# Substitutions in a minibinder against a Desulfovibrio DUF1653 domain-containing protein

The binder covered a surface of the Desulfovibrio DUF1653 domain-containing protein made up of an exposed strand edge, neighbouring hydrophobic side chains and flanking loops, with charged residues around the rim. All structures and outcomes here were computed, so any effect on binding, however reasonable, remains a prediction.

Target sequence: MAAIYRHFKGNYYQVVGEGLDTRDDSPIIIYRTLYPSDYALFSRPKAEFLGLARLPDWREVRRFTPVHETELPGEARALLRDSLPLPAHHLPPAD

Starting binder, 69 residues: REDFRLIRRYLVSREVVERRGRPMARYILDDPEGPPPHELVLYFALDTMNPEYIEEFVEQVARRRLAAQ

Predicted structure:
């Protein structure tokens, strides 16, 4: 189960939970930065979190790519908190 | 935890409800000084989320709305 991701721009994040958008009951992902930030918690629709982003060269890549904690830079690894169990069907499997 | 005073100012209700077969924490905030809609409803899946993050996230939402004014 992947709780740790790399954004396509290179920053690392930890997924901490799931919620619902009240307008259409669509799932959202709640995640935190693995770098210092005054506003370290974010939400995004789950479909966008798991979806593709288009780069300036028109390539499409995963917006967030699952990574193993051993792949984290030391500064990001030091910011990990105890992970919550997440059902694997909510997140893509790690490659 | 004492830093969550902002959510106490705006919090209308906090309840555990069942939705889509899952236990959810429902937060209802009323922020009359924020952008419309002034009422904000948030749902968090209790089977996937540490409650400490729920309260931290809700407090951060309140702080961001205050800072945007």
């Amino acid at each position: 189960m992947a709780a740790i991701y790399r954004h396509f721009k290179g920053n690392y994040y930890q997924v901490v939970g799931e919620g619902l958008d009240t307008r259409d009951d669509s799932p959202i992902i709640i995640y935190r930065t693995l770098y210092p930030s005054d506003y370290a918690l974010f939400s995004r629709p789950k479909a966008e979190f798991l979806g593709l982003a288009r780069l300036p060269d028109w390539r499409e890549v995963r917006r967030f790519t699952p990574v193993h904690e051993t792949e984290l830079p030391g500064e990001a690894r030091a910011l990990l908190r105890d992970s919550l169990p997440l059902p694997a069907h909510h997140l893509p499997p790690a490659d | 935890r004492e830093d969550f005073r902002l959510i106490r100012r705006y919090l209308v209700s906090r309840e555990v409800v069942e939705r889509r077969g899952r236990p959810m924490a429902r937060y209802i905030l009323d922020d009359p000084e924020g952008p419309p809609p002034h009422e904000l409803v948030l749902y968090f899946a209790l089977d996937t989320m540490n409650p400490e993050y729920i309260e931290e996230f809700v407090e951060q939402v309140a702080r961001r709305r205050l800072a945007a004014q």

The binder's third strand paired with the target strand edge through backbone hydrogen bonds, from Y43 to target L20 and from A45 to target E18. Binder R19 and R22 formed salt bridges with target D25 and E18, respectively. Binder F44, M49 and F57 gathered around target I30, while the second helix extended from target R81 to Y39.

Each variant was compared with its parent, the best design up to that point. Substitutions always refer to the binder.

## Q60F and R64L

The Q60F/R64L variant was inferior to the starting design by the score. In the second helix, Q60 had hydrogen-bonded to the backbone of target A40 and L41, and both Q60 and R64 had rested against target Y39. Phenylalanine cannot supply those hydrogen bonds, which may have mattered, but the variant could not be placed reliably on the target.

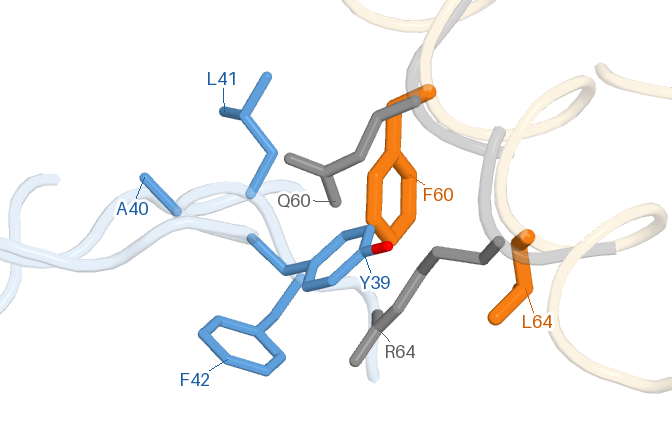
Q60F and R64L overlaid on the parent's pose near target Y39, A40, L41 and F42, with old side chains gray, new ones orange and target residues blue. Throughout, dashed lines are the polar contacts of just the one model drawn; the text counts only contacts that most of the models share.

## V41I, D47I and R63Q

Combining V41I, D47I and R63Q gave an inferior score. V41, in the third strand, had lain against target T22, whereas loop residue D47 and helix residue R63 had only grazed target P85 and Y39. The variant's binding mode was uncertain, and these modest contacts offered no clear explanation.

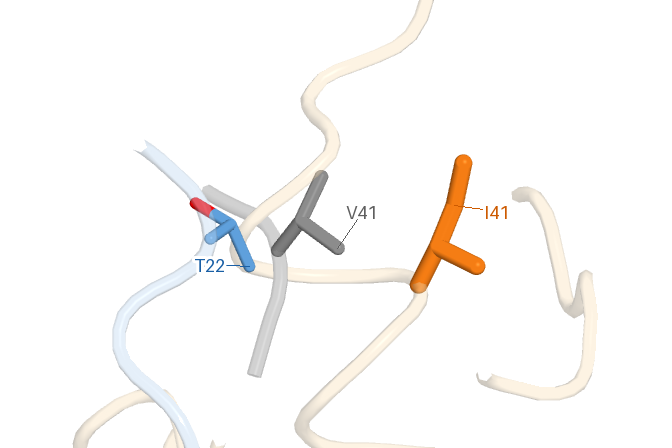
V41I overlaid on the parent's pose beside target T22.

## A45V and Y53R

With A45V and Y53R, the design scored as inferior to the parent. A45 had paired with target E18, and Y53, in the second helix, had contacted target V16, R32 and R81. No dependable complex emerged. An arginine beside two target arginines might be repelled, although the bulkier valine could also have contributed.

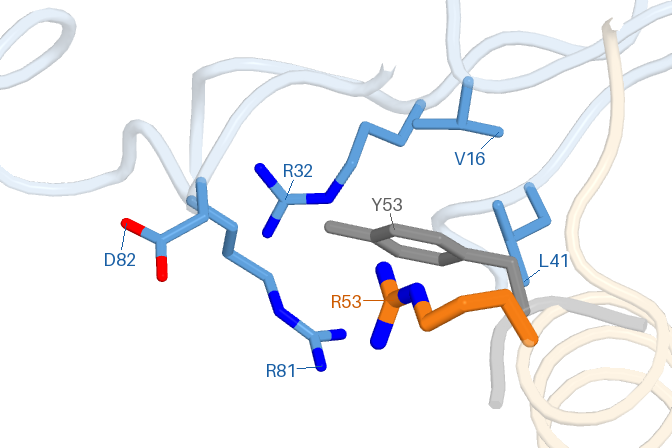
Y53R overlaid on the parent's pose among target V16, R32, L41, R81 and D82.

## A25V, A45N and M49I

The variant carrying A25V, A45N and M49I was inferior by the score. A25, in the second strand, had no persistent target contact, but A45 belonged to the strand pairing and loop residue M49 had covered target V16, G17 and I30. Asparagine is a poor strand former, and branched isoleucine lacks methionine's reach. Either might explain the poorly defined complex.

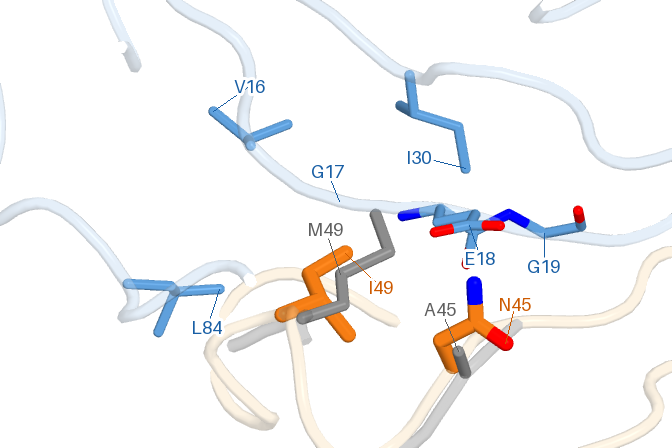
M49I and A45N overlaid on the parent's pose near target V16, G17, E18, G19 and I30.

## L42E, M49E and R63E

L42E, M49E and R63E together yielded an inferior score. L42, in the third strand, had made no regular target contact, and R63 had only brushed target Y39. M49E put a charge where methionine had met the hydrophobic target V16 and I30, a plausible cost, though the variant's placement was too uncertain to confirm it.

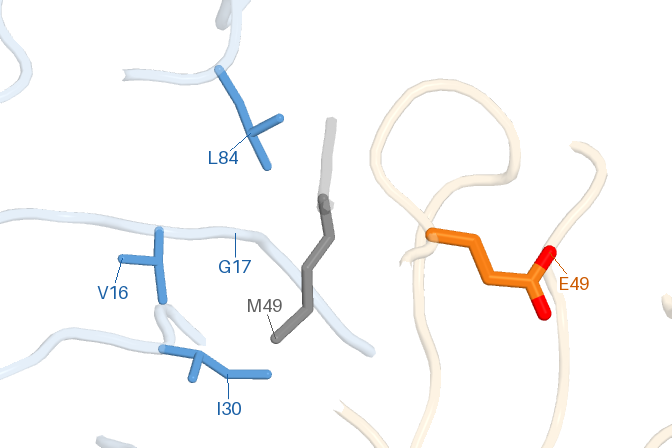
M49E overlaid on the parent's pose near target V16, G17, I30 and L84.

## L29F, A45N and Q60A

By the score, the L29F/A45N/Q60A variant was inferior. L29, in the second strand, had not engaged the target consistently. A45N again altered the paired strand, while alanine, like phenylalanine earlier, could not reproduce Q60's hydrogen bonds to the target backbone. The model found no reliable arrangement, and the three effects could not be separated.

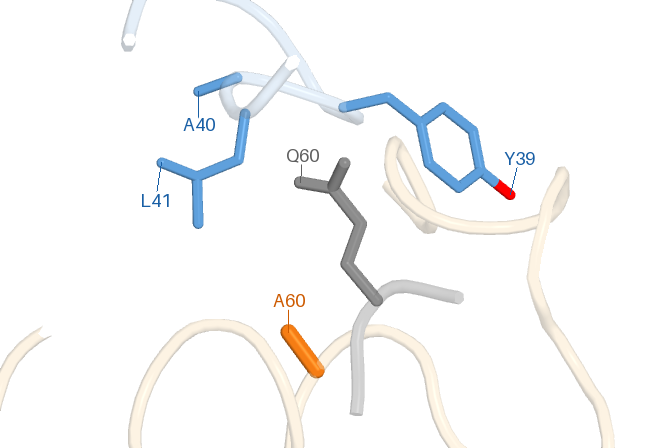
Q60A overlaid on the parent's pose near target Y39, A40 and L41.

## D47N and R64K

The pair D47N and R64K proved inferior by the score. D47 had scarcely reached target P85, and R64 had lain against target Y39. Lysine keeps the charge but lacks the flat guanidinium group that suits an aromatic ring. That explanation was tentative, since the variant had no well-defined position on the target.

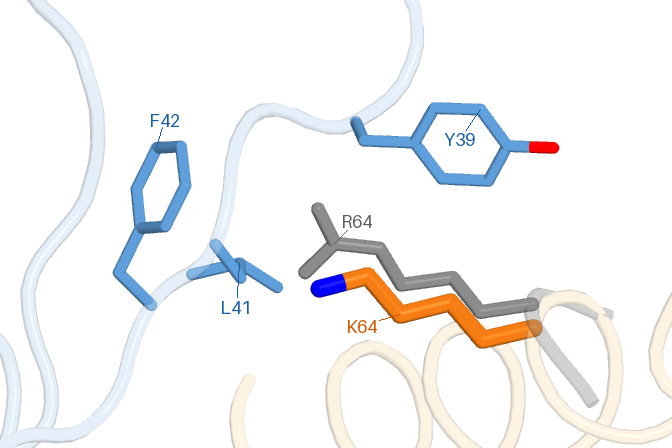
R64K overlaid on the parent's pose near target Y39, L41 and F42.

## Y53M and A62V

Y53M with A62V was superior by the score and became the parent. M53 kept tyrosine's contacts with target V16, R32 and R81 but gave up its hydrogen bond to R81, and binder T48 gained packing against target G17 and E18. A flexible, uncharged side chain may have let the neighbouring loop settle closer. Position 62, also in the second helix, had no lasting target contact before or after, though valine could have helped within the binder.

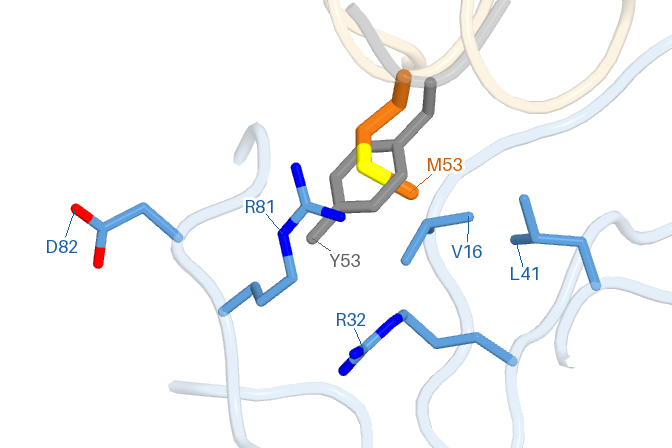
Y53M among target V16, R32, L41, R81 and D82.

## L46Q and E56D

Introducing L46Q and E56D made the design far inferior by the score. Loop residue L46 had only skimmed target L84, while E56, in the second helix, had formed a salt bridge with target R81. Aspartate is shorter and less favourable in a helix, so it may have failed to hold that bridge. The complex could not be modelled with confidence.

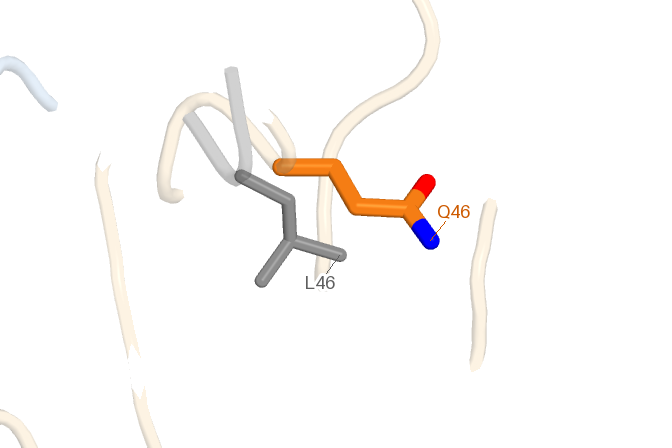
L46Q overlaid on the parent's pose, with no target residue near enough to be drawn.

## R22K, M49S and E56F

The R22K/M49S/E56F variant scored as far inferior. All three positions had been at the interface: R22 in the second strand had paired with target E18, M49 had covered target V16, G17 and I30, and E56 had bridged to target R81. No trustworthy pose was obtained. Lysine retained the charge, so the lost hydrophobic bulk and lost acid were likelier causes.

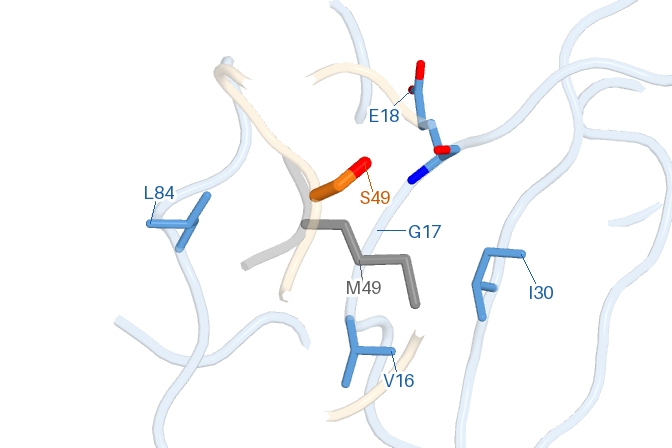
M49S overlaid on the parent's pose near target V16, G17, E18, I30 and L84.

## R19E and E56W

R19E combined with E56W was far inferior by the score. R19, in the first strand, had touched target L20 and paired with target D25, so glutamate would set like charges together. Tryptophan could not replace E56's salt bridge to target R81. Losing both charge pairs might account for the variant's uncertain placement.

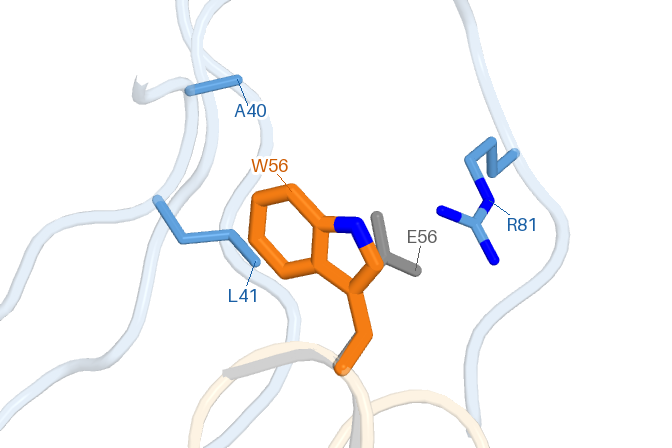
E56W overlaid on the parent's pose near target A40, L41 and R81.

## R8E, M24F and V41K

With R8E, M24F and V41K, the score was superior, and all three were carried forward. In the second strand, F24 lay against target L20 as methionine had, perhaps offering a firmer hydrophobic face. K41 only grazed target T22, where valine had packed, and binder R20 lost its contact with target L20. Position 8, in the first helix, engaged the target in neither design. The contacts alone did not explain the gain.

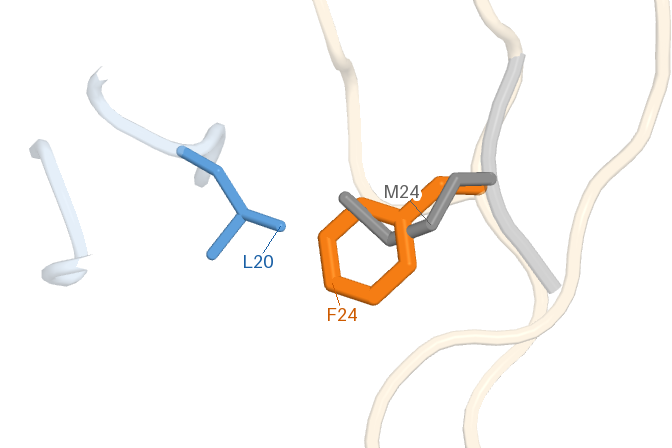
M24F beside target L20.

## F4G and K41V

F4G and the reversion K41V produced a superior score, making this variant the parent. Valine regained its packing against target T22, consistent with a compact, branched residue suiting this strand position. Loop position 4 had no persistent target contact as either residue, but an indirect contribution from glycine could not be excluded.

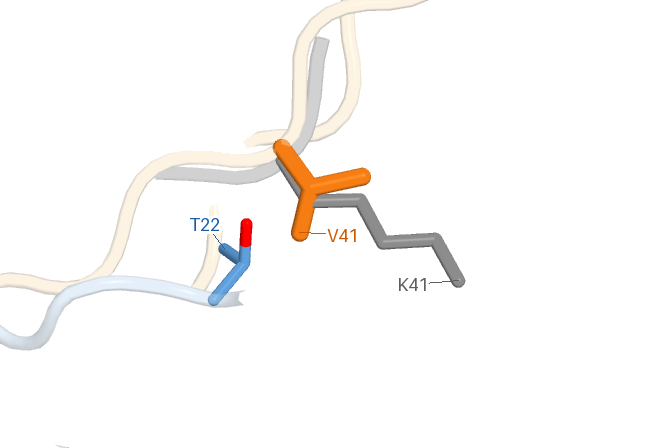
K41V beside target T22.

## E39R and N50S

The E39R/N50S variant was inferior to that parent by the score. Loop residue N50 had hydrogen-bonded to the backbone of target D82, whereas the shorter serine merely brushed target L84. Binder M53 also traded its contact with target R32 for one with L41. Position 39, in the third strand, made no steady contact either way, so the lost hydrogen bond was the more direct explanation.

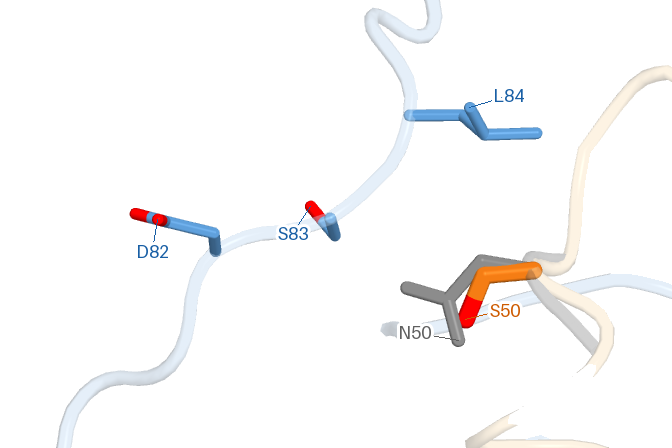
N50S near target D82, S83 and L84.

## F24Y and L46M

Substituting F24Y and L46M gave an inferior score. Y24 still lay against target L20, and M46, like leucine, hardly reached target L84. Binder R20, however, lost its hydrogen bond to the backbone of target D25. The added hydroxyl may have disturbed that corner, although it was not tested alone.

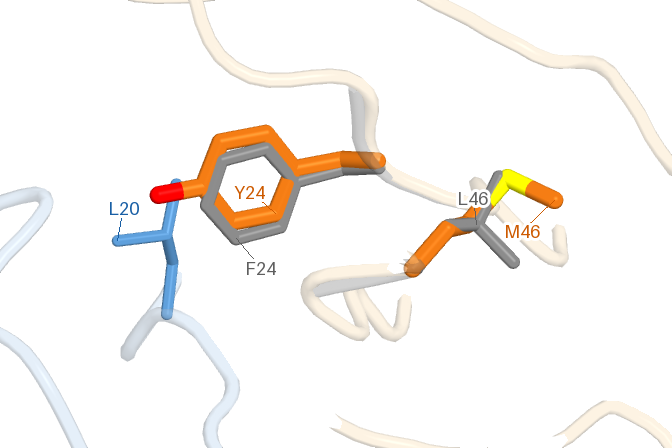
F24Y and L46M, with target L20.

## R5P and N50S

R5P together with N50S scored as far inferior. R5, in a loop near the N-terminus, had no regular target contact, while N50 had bonded to the backbone of target D82. The variant could not be positioned reliably. Proline may have strained the binder's fold, adding to any cost of the serine.

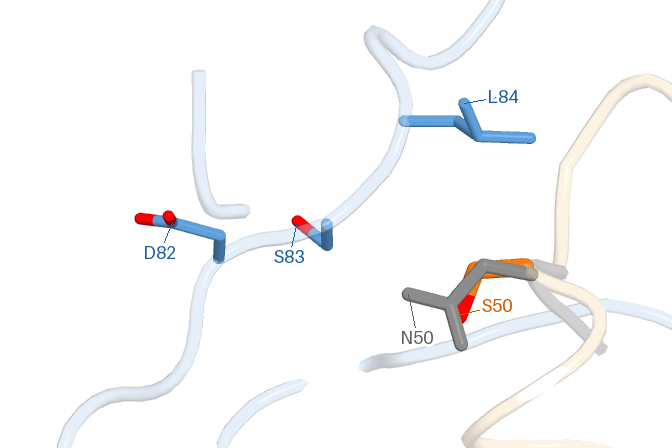
N50S near target D82, S83 and L84.

## I28T and N50S

By the score, I28T with N50S was far inferior. S50 kept no persistent target contact, and the bond to target D82 was gone. Binder E52 lost a salt bridge with target R81, and M53 lost contact with target R32. Position 28, in the second strand, engaged the target in neither design, so any effect of threonine was probably through the fold. All three N50S variants pointed to the value of asparagine, but none isolated it.

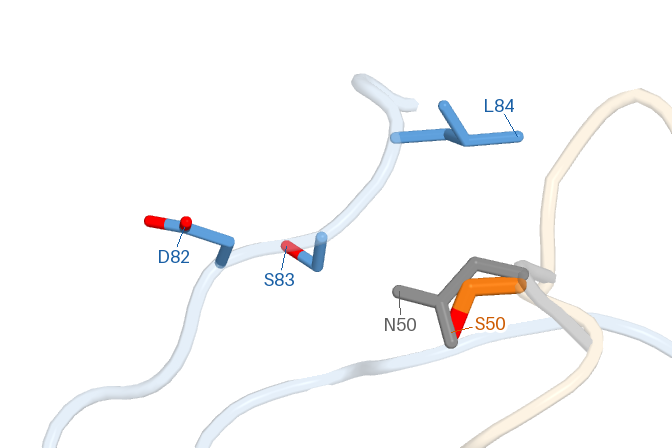
N50S near target D82, S83 and L84.

## The resulting design and the target's preferences

The best design was the variant made by F4G and K41V. It differed from the start by F4G, R8E, M24F, Y53M and A62V, was far superior to it by the score, and had a confidently predicted interface.

Final binder: REDGRLIERYLVSREVVERRGRPFARYILDDPEGPPPHELVLYFALDTMNPEMIEEFVEQVVRRRLAAQ

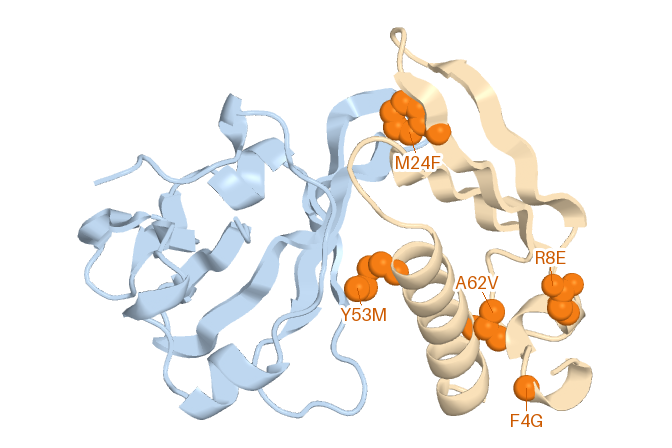
The whole final complex, with the target pale blue, the binder pale orange and side chains that differ from the start as orange spheres.

The predictions favor a binder strand paired with target E18 and L20 through A45 and Y43, with valine at 41 against target T22 and phenylalanine at 24 against target L20. They favor hydrophobic F44, M49 and F57 around target I30, and an uncharged, flexible M53 between target V16, R32 and R81. At the rim, the modelled interface used arginines at 19 and 22 for target D25 and E18, glutamates at 52 and 56 for target R81, and arginines at 63 and 64 against target Y39. Binder R20, T48, N50 and Q60 supplied hydrogen bonds to the target backbone.

Because substitutions were always tested in combination, the cautions are inferences. The predictions argue against enlarging A45, replacing M49 with a polar or branched residue, placing like charges opposite target D25 or R81, shortening N50 or E56, and removing the hydrogen-bonding groups of Q60 or the charge of E56.